Substitutions in a nanobody directed at GlpE

A tryptophan in one of the helices is the most distinctive residue of this site on the thiosulfate sulfurtransferase GlpE, a largely nonpolar surface formed by helices and loops. All structures and outcomes below come from computer prediction, and none has been checked by experiment.

Target sequence: MKTPHDLVLAAKQTVLEIPIDKAPAVIAQNDVLIDVREAEEFQSGHLPGAIHMSRGMLEFKLAANPQYQSRDLKITLYCKTSGRAALCAQSLKEMGYSHVSSIAGGFDAWQAAGFHVEKPVAPSFD

Starting nanobody: EVQLVESGGGVVQPGGSLRLSCVASRIDISYSLMAWYRQTPGNQRDWLATILGSIHLYYADSVKGRFTVSRDNAKNTVYLQMNSLRPEDTALYYCRDVNRNYWGQGTLVTVSS

In silico complex, binder last:
Amino acid sequence: MKTPHDLVLAAKQTVLEIPIDKAPAVIAQNDVLIDVREAEEFQSGHLPGAIHMSRGMLEFKLAANPQYQSRDLKITLYCKTSGRAALCAQSLKEMGYSHVSSIAGGFDAWQAAGFHVEKPVAPSFD
Amino acid sequence: EVQLVESGGGVVQPGGSLRLSCVASRIDISYSLMAWYRQTPGNQRDWLATILGSIHLYYADSVKGRFTVSRDNAKNTVYLQMNSLRPEDTALYYCRDVNRNYWGQGTLVTVSS
Repeated sequence: MKTPHDLVLAAKQTVLEIPIDKAPAVIAQNDVLIDVREAEEFQSGHLPGAIHMSRGMLEFKLAANPQYQSRDLKITLYCKTSGRAALCAQSLKEMGYSHVSSIAGGFDAWQAAGFHVEKPVAPSFD
Repeated sequence: EVQLVESGGGVVQPGGSLRLSCVASRIDISYSLMAWYRQTPGNQRDWLATILGSIHLYYADSVKGRFTVSRDNAKNTVYLQMNSLRPEDTALYYCRDVNRNYWGQGTLVTVSS
């Protein structure tokens, strides 16, 4: 019987996790940086250049957009810490994406390092 | 319109130096993750250097020790100082605002005798 922690540990053994001190260089080298957290987490602040595809939608959003269908695409994922992103990275490797990494410690590590955090510009509907 | 404009490219002999500039208009790049790349014909764009803030600097192994990235936020500008240039450094050089995924048009550097 496996717990979520067991699944995350297994995923981390097969996916490339990037230390936070190297993350800015990796982000600049990637084709896409994906925030797999929930929408409200993304709206409260995200890494520079990140686009939002929640964990529950990631595989489907990649498949639906021709821009992201090439399996040579260099994808970097992150979540709040590390678990969701590791599971996502494993799932994308099963889909045949050969250049998938995740950021160790995720958003929290980025903030703790003192790096700049962006917020999306909210549309005005009033 | 938001623009990133590279300049400072040109023809230089091997061993020479050039300083490239990337000036942003209509956006403030002071907090942006900024990066430099180069591209030769028939090849993918290669990452060279990244700057976040003023002190977080990252370099590709192929240019480490020869190239220096810097920024002047008062001029809304990022620089690439290129020293000890080699013929293999001949390329079209681009800057990018990684936060916004916006690219400049490029500046050509030719290293030949």

In the starting design, binder Leu52 lies against target Trp110, Pro24 and Phe115. Binder Leu33, Tyr37, Trp47, Thr50, Tyr58, Arg96 and Val98 meet the helical stretch from target Asp21 to Gln29, while binder Tyr31, His56 and Asn99 reach the target's loops. All substitutions are in the binder, and each design is made from, and compared with, the best design so far.

1. Tyr31 to Arg, Leu33 to Ala and Ala35 to Gly, all in CDR1, are together predicted to be very damaging. The original residues touch target His116, Pro24 and, marginally, Ala28, respectively. The variant has no reliable pose, and the three effects cannot be separated.

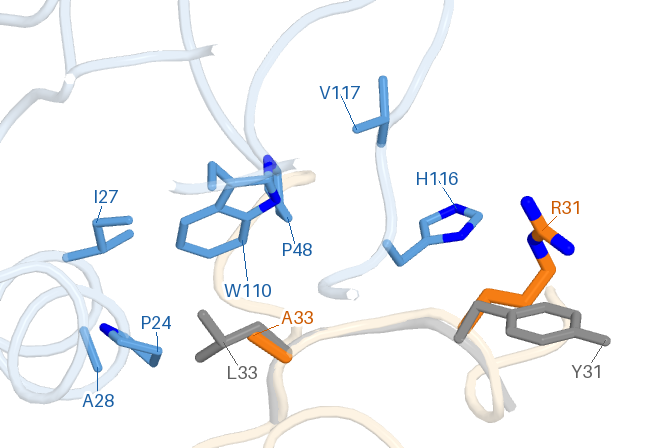
Tyr31 to Arg and Leu33 to Ala are overlaid on the earlier pose near target Pro24 and His116, with old side chains gray, new ones orange and target residues blue. Throughout, dashed lines are the polar contacts of just the one model drawn; the text follows the consensus of the predictions, so the two can differ.

2. Leu33 to Gly alone sends computed binding sharply down. The leucine rests on target Pro24, and without it the binder cannot be placed with confidence. Glycine probably leaves a nonpolar gap and may also loosen CDR1.

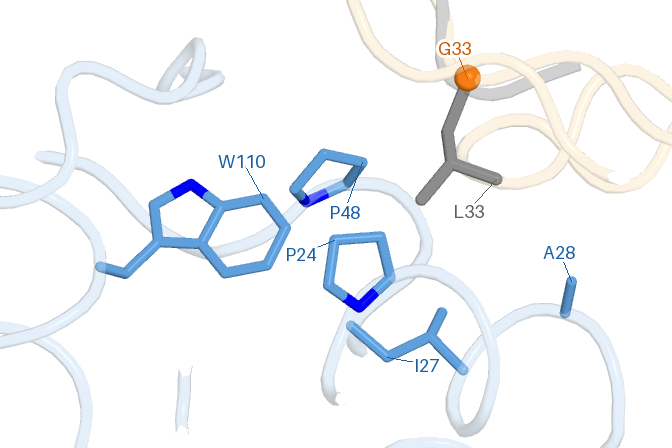
Leu33 to Gly is overlaid on the earlier pose beside target Pro24 and Ile27.

3. Leu52 to Ala, Val98 to Tyr and Asn99 to Met make the nanobody far less likely to bind, by the model. No dependable complex emerges. Alanine may be too short to reach target Trp110, tyrosine adds bulk at target Ala28, and methionine cannot reproduce the asparagine's hydrogen bond to target Glu118.

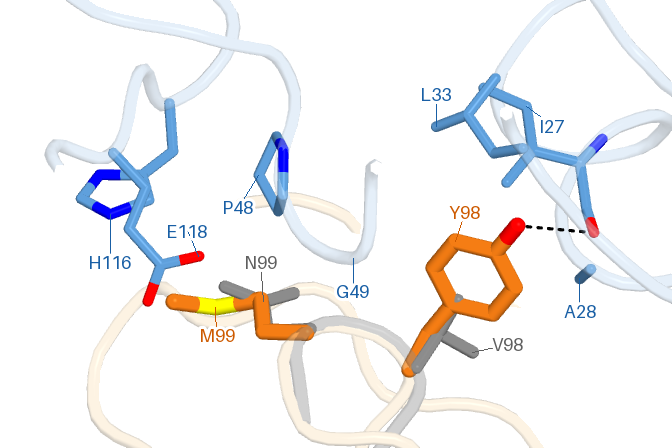
Val98 to Tyr and Asn99 to Met appear with target Ala28, Pro48 and Glu118.

4. Arg96 to Gly, in CDR3, is predicted to be very harmful. The arginine donates a hydrogen bond to the backbone of target Ala28. With the variant's pose uncertain, it is unclear whether that bond or some other role of the side chain matters.

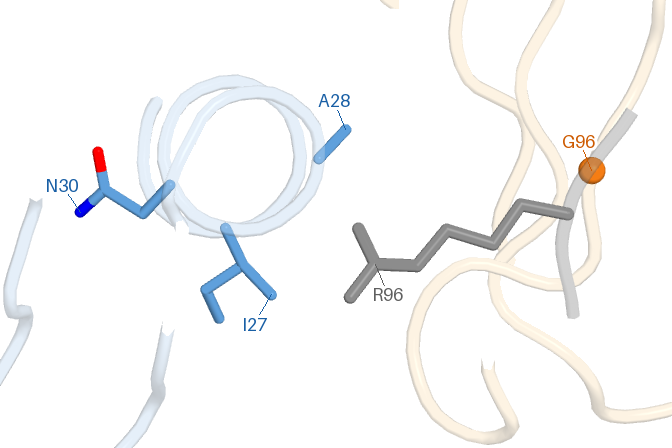
Arg96 to Gly is shown near target Ile27, Ala28 and Asn30.

5. Arg96 to Phe is far inferior by the score. The ring cannot hydrogen-bond to target Ala28 as arginine does, and no firm pose results. Bulk alone apparently does not replace the long, charged side chain.

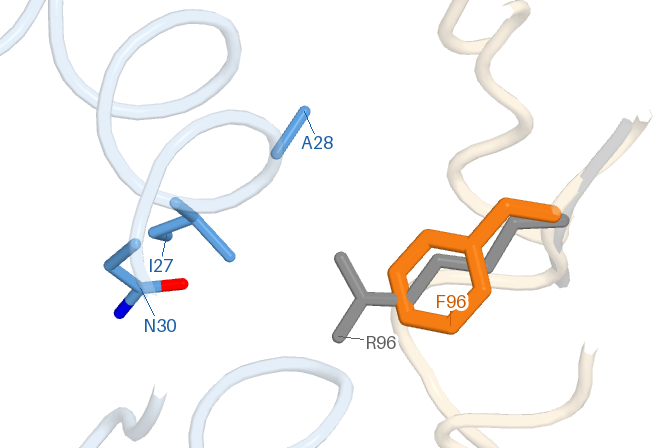
Arg96 to Phe is superimposed on the earlier pose near target Ala28 and Asn30.

6. With Tyr31 to Gly, Leu52 to Ile and Val98 to Thr, computed binding drops steeply. The substitutions remove the ring at target His116, reshape the side chain at target Trp110 and add a hydroxyl by target Ala28. Any could contribute, as the new contacts cannot be established.

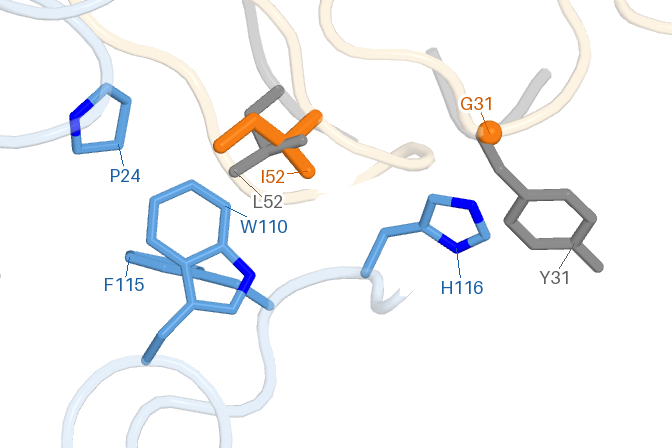
Leu52 to Ile and Tyr31 to Gly appear with target Trp110, Phe115 and His116.

7. Leu33 to Arg, Tyr58 to Phe and Arg96 to Gln are predicted to be severely damaging in combination. The pose is unresolved. A charge beside nonpolar target Pro24 is a plausible cost, as is losing the Tyr58 hydroxyl that bonds to the backbone of target Asp21, or the arginine at target Ala28.

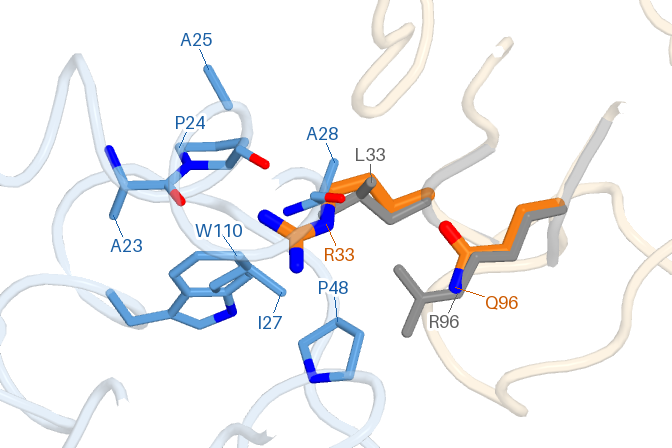
Leu33 to Arg and Arg96 to Gln are overlaid on the earlier pose near target Pro24 and Ala28.

8. Ala35 to Phe leaves the design much less likely to bind, by the model. The alanine only grazes target Ala28, and the variant finds no convincing placement. There is probably too little room here for a ring.

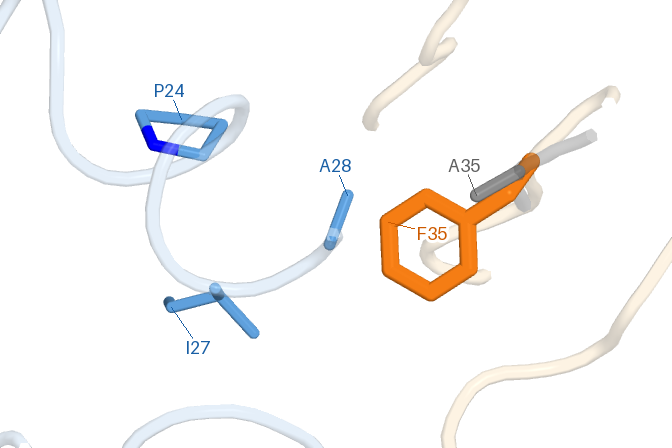
Ala35 to Phe is drawn with target Pro24, Ile27 and Ala28.

9. Tyr31 to Lys, Leu33 to Gly and Tyr58 to Phe give a design that is much inferior by the score. The former contacts, including target His116, Pro24 and Asp21, can no longer be traced. Design 2 suggests that the glycine alone could account for this.

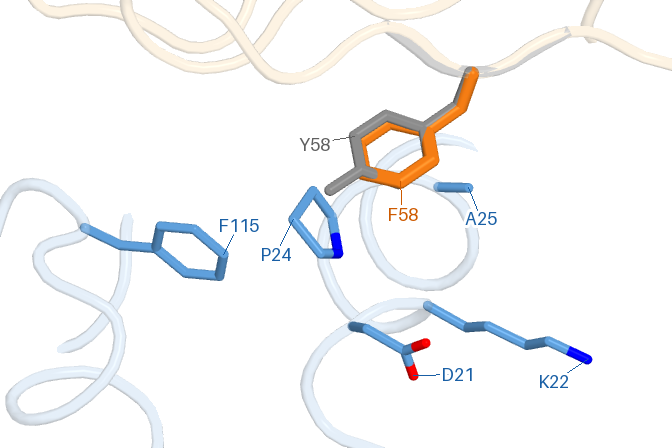
Tyr58 to Phe is set on the earlier pose beside target Asp21, Pro24 and Ala25.

10. Leu52 to Asn, in CDR2, lowers computed binding greatly. Asparagine keeps the contact with target Pro24 but loses Trp110 and Phe115, presumably because a polar amide suits these aromatic rings poorly. Elsewhere, binder Leu33 gains contact with target Ile27, while binder Asn99 loses its packing and hydrogen bond with target Glu118.

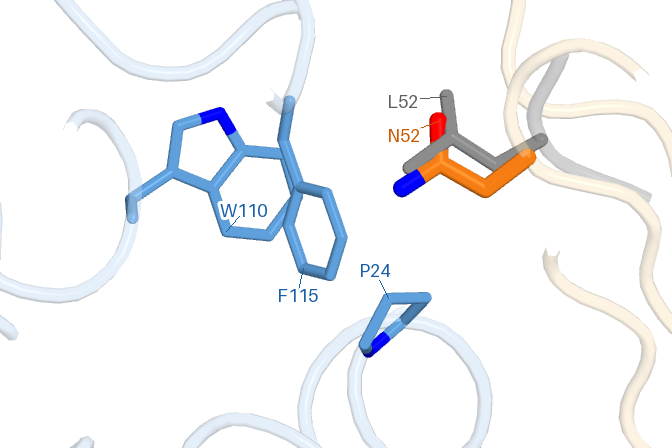
Leu52 to Asn is shown with target Pro24, Trp110 and Phe115.

11. Tyr31 to Leu is predicted to be helpful, and it is carried forward in the best design so far. Leucine lies against target His116 just as tyrosine does, so the contacts do not explain the gain. An aromatic ring appears unnecessary here.

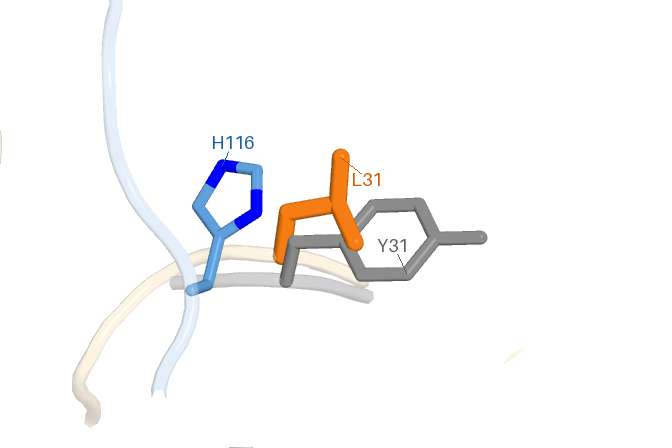
Tyr31 to Leu is shown beside target His116.

12. Leu31 to Val, Leu52 to Ile and Asn99 to Arg are jointly predicted to be very harmful. No trustworthy pose shows whether arginine pairs with target Glu118, the asparagine's hydrogen-bond partner. Valine and isoleucine branch closer to the backbone than leucine and may fit less well at target His116 and Trp110.

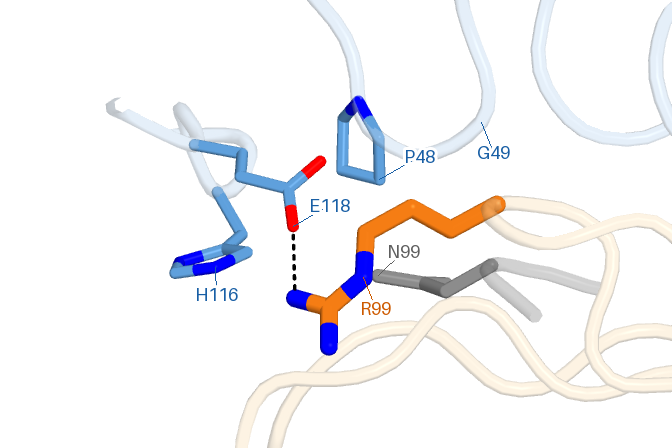
Asn99 to Arg appears with target Pro48, Gly49 and Glu118.

13. After Thr50 to Arg, Leu52 to Ile and Tyr58 to Phe, computed binding falls a long way. All three original CDR2 residues touch target Pro24, and Thr50 also meets target Ala28. Arginine may crowd that helix, but the pose is uncertain and no substitution is isolated.

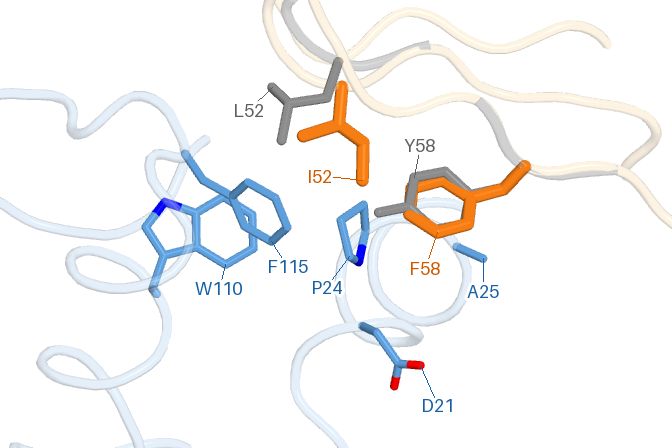
Leu52 to Ile and Tyr58 to Phe are overlaid on the earlier pose near target Asp21, Pro24 and Trp110.

14. Leu31 to Val, His56 to Pro and Tyr58 to Asn make binding far less likely, by the model. The variant cannot be positioned reliably. Binder His56 normally leans on target Phe115, and Tyr58 covers target Pro24 and Ala25, so lost ring packing or a proline-distorted CDR2 may contribute.

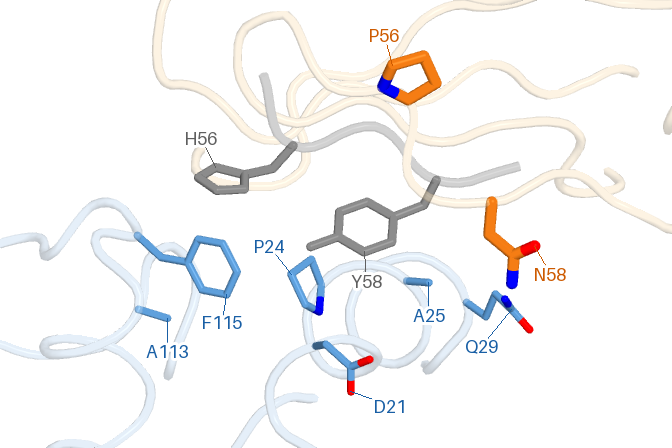
Tyr58 to Asn and His56 to Pro appear with target Pro24, Ala25 and Phe115.

15. Leu33 to Gly, now alongside binder Leu31, is again predicted to be highly damaging. The side chain on target Pro24 is removed and no credible pose remains. Leucine at position 31 evidently does not compensate.

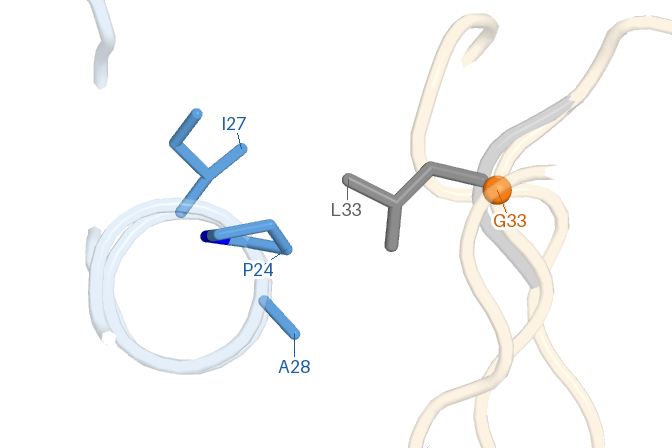
Leu33 to Gly is superimposed on the earlier pose near target Pro24, Ile27 and Ala28.

16. Asp28 to Ser, Ser30 to Gly and Val98 to Phe are together predicted to be advantageous, and all three enter the best design so far. Binder positions 28 and 30 make no lasting target contact before or after. Where valine meets only target Ala28, phenylalanine spans Ile27, Ala28, Pro48 and Gly49, and its backbone hydrogen-bonds to that of Gly49. Binder Ser32 gains a hydrogen bond to target Glu118, and binder Tyr37 and Trp47 close on target Ala28. Meanwhile binder Arg96 loses its bond to target Ala28, and binder Asn99 leaves target Pro48. The ring's wider coverage is a plausible cause, although the CDR1 substitutions may share in the gain.

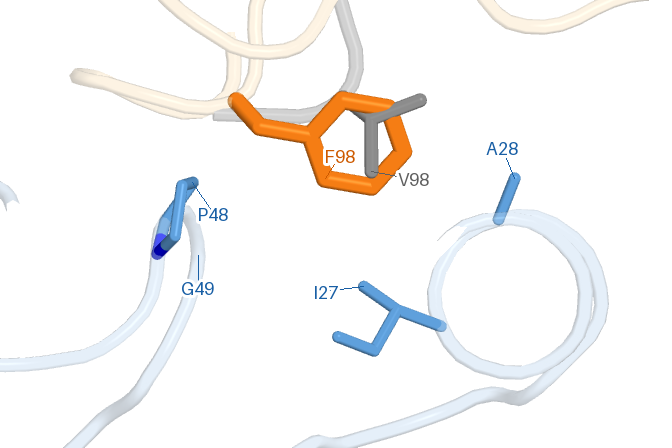
Val98 to Phe is shown with target Ile27, Ala28, Pro48 and Gly49.

17. Ile27 to Met, His56 to Asp and Phe98 to Gln yield a far inferior design by the score. Binder Ile27 has no stable target contact, but the other substitutions put polar groups in place of rings at target Phe115 and around target Pro48. Lost packing is a reasonable inference, though no reliable pose confirms it.

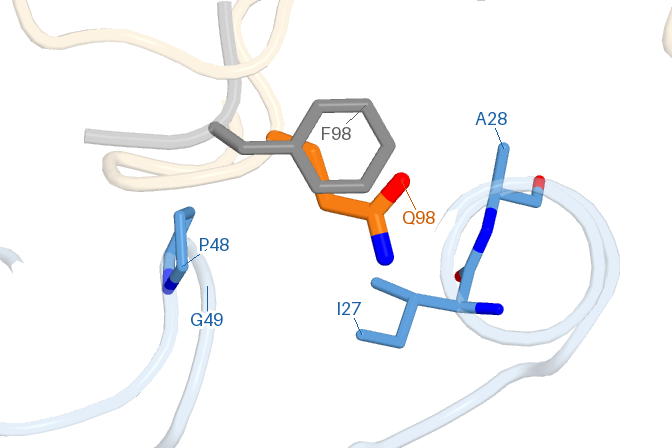
Phe98 to Gln is overlaid on the earlier pose near target Ile27, Ala28, Pro48 and Gly49.

18. Ser28 to Phe, Arg96 to Ile and Arg100 to Ile drive computed binding far down. Of the original residues, only Arg96 even brushes the target, at Ala28, and the variant's placement is uncertain. Direct contacts do not explain the result.

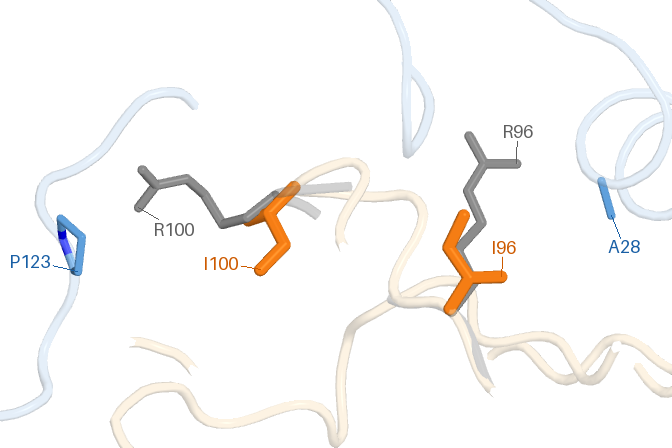
Arg96 to Ile and Arg100 to Ile are set on the earlier pose with target Ala28 and Pro123.

19. Arg96 to Gln on its own is predicted to be very harmful. The arginine now hardly reaches target Ala28, yet replacing it leaves no dependable pose. Since glycine and phenylalanine also fare badly, its charge or its support of CDR3 may matter more than direct contact.

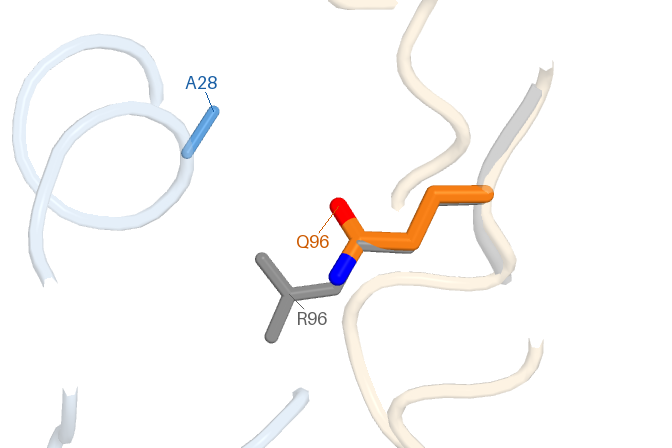
Arg96 to Gln is overlaid on the earlier pose beside target Ala28.

The best design overall is design 16, which carries Asp28 to Ser, Ser30 to Gly, Tyr31 to Leu and Val98 to Phe. By the model, it is far more likely to bind than the starting nanobody, and its interface is predicted with confidence.

Final sequence: EVQLVESGGGVVQPGGSLRLSCVASRISIGLSLMAWYRQTPGNQRDWLATILGSIHLYYADSVKGRFTVSRDNAKNTVYLQMNSLRPEDTALYYCRDFNRNYWGQGTLVTVSS

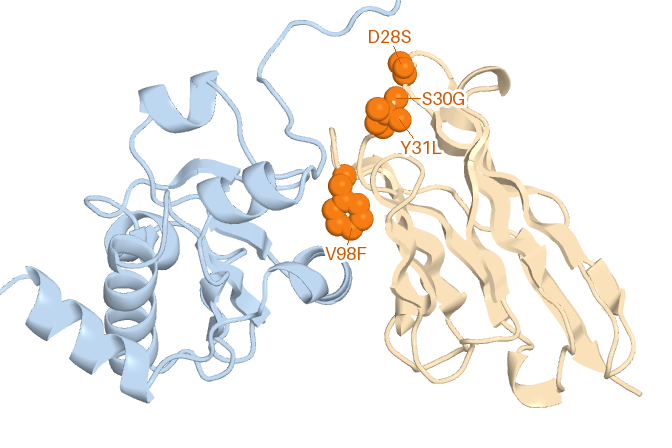
The final complex is shown with the target pale blue, the binder pale orange and the side chains that differ from the start as orange spheres.

The predictions favor a binder that covers the target's nonpolar surface with well-fitted hydrophobic side chains. Single substitutions support Leu33 on target Pro24, Leu52 against target Pro24, Trp110 and Phe115, and leucine over tyrosine at position 31, beside target His116. Evidence from combined substitutions favors Phe98 bridging target Ala28 and Pro48, His56 on target Phe115, and Tyr58 over target Pro24 and Ala25. Binder Ser32 and Asn99 at target Glu118, and framework Tyr37 and Trp47 at target Ala28, round out the modelled interface, though none is tested alone.

The predictions also favor keeping binder Arg96, despite its slight contact. They disfavor stripping the side chain from binder position 33, placing a polar amide at position 52, and putting a bulky ring in place of the small Ala35.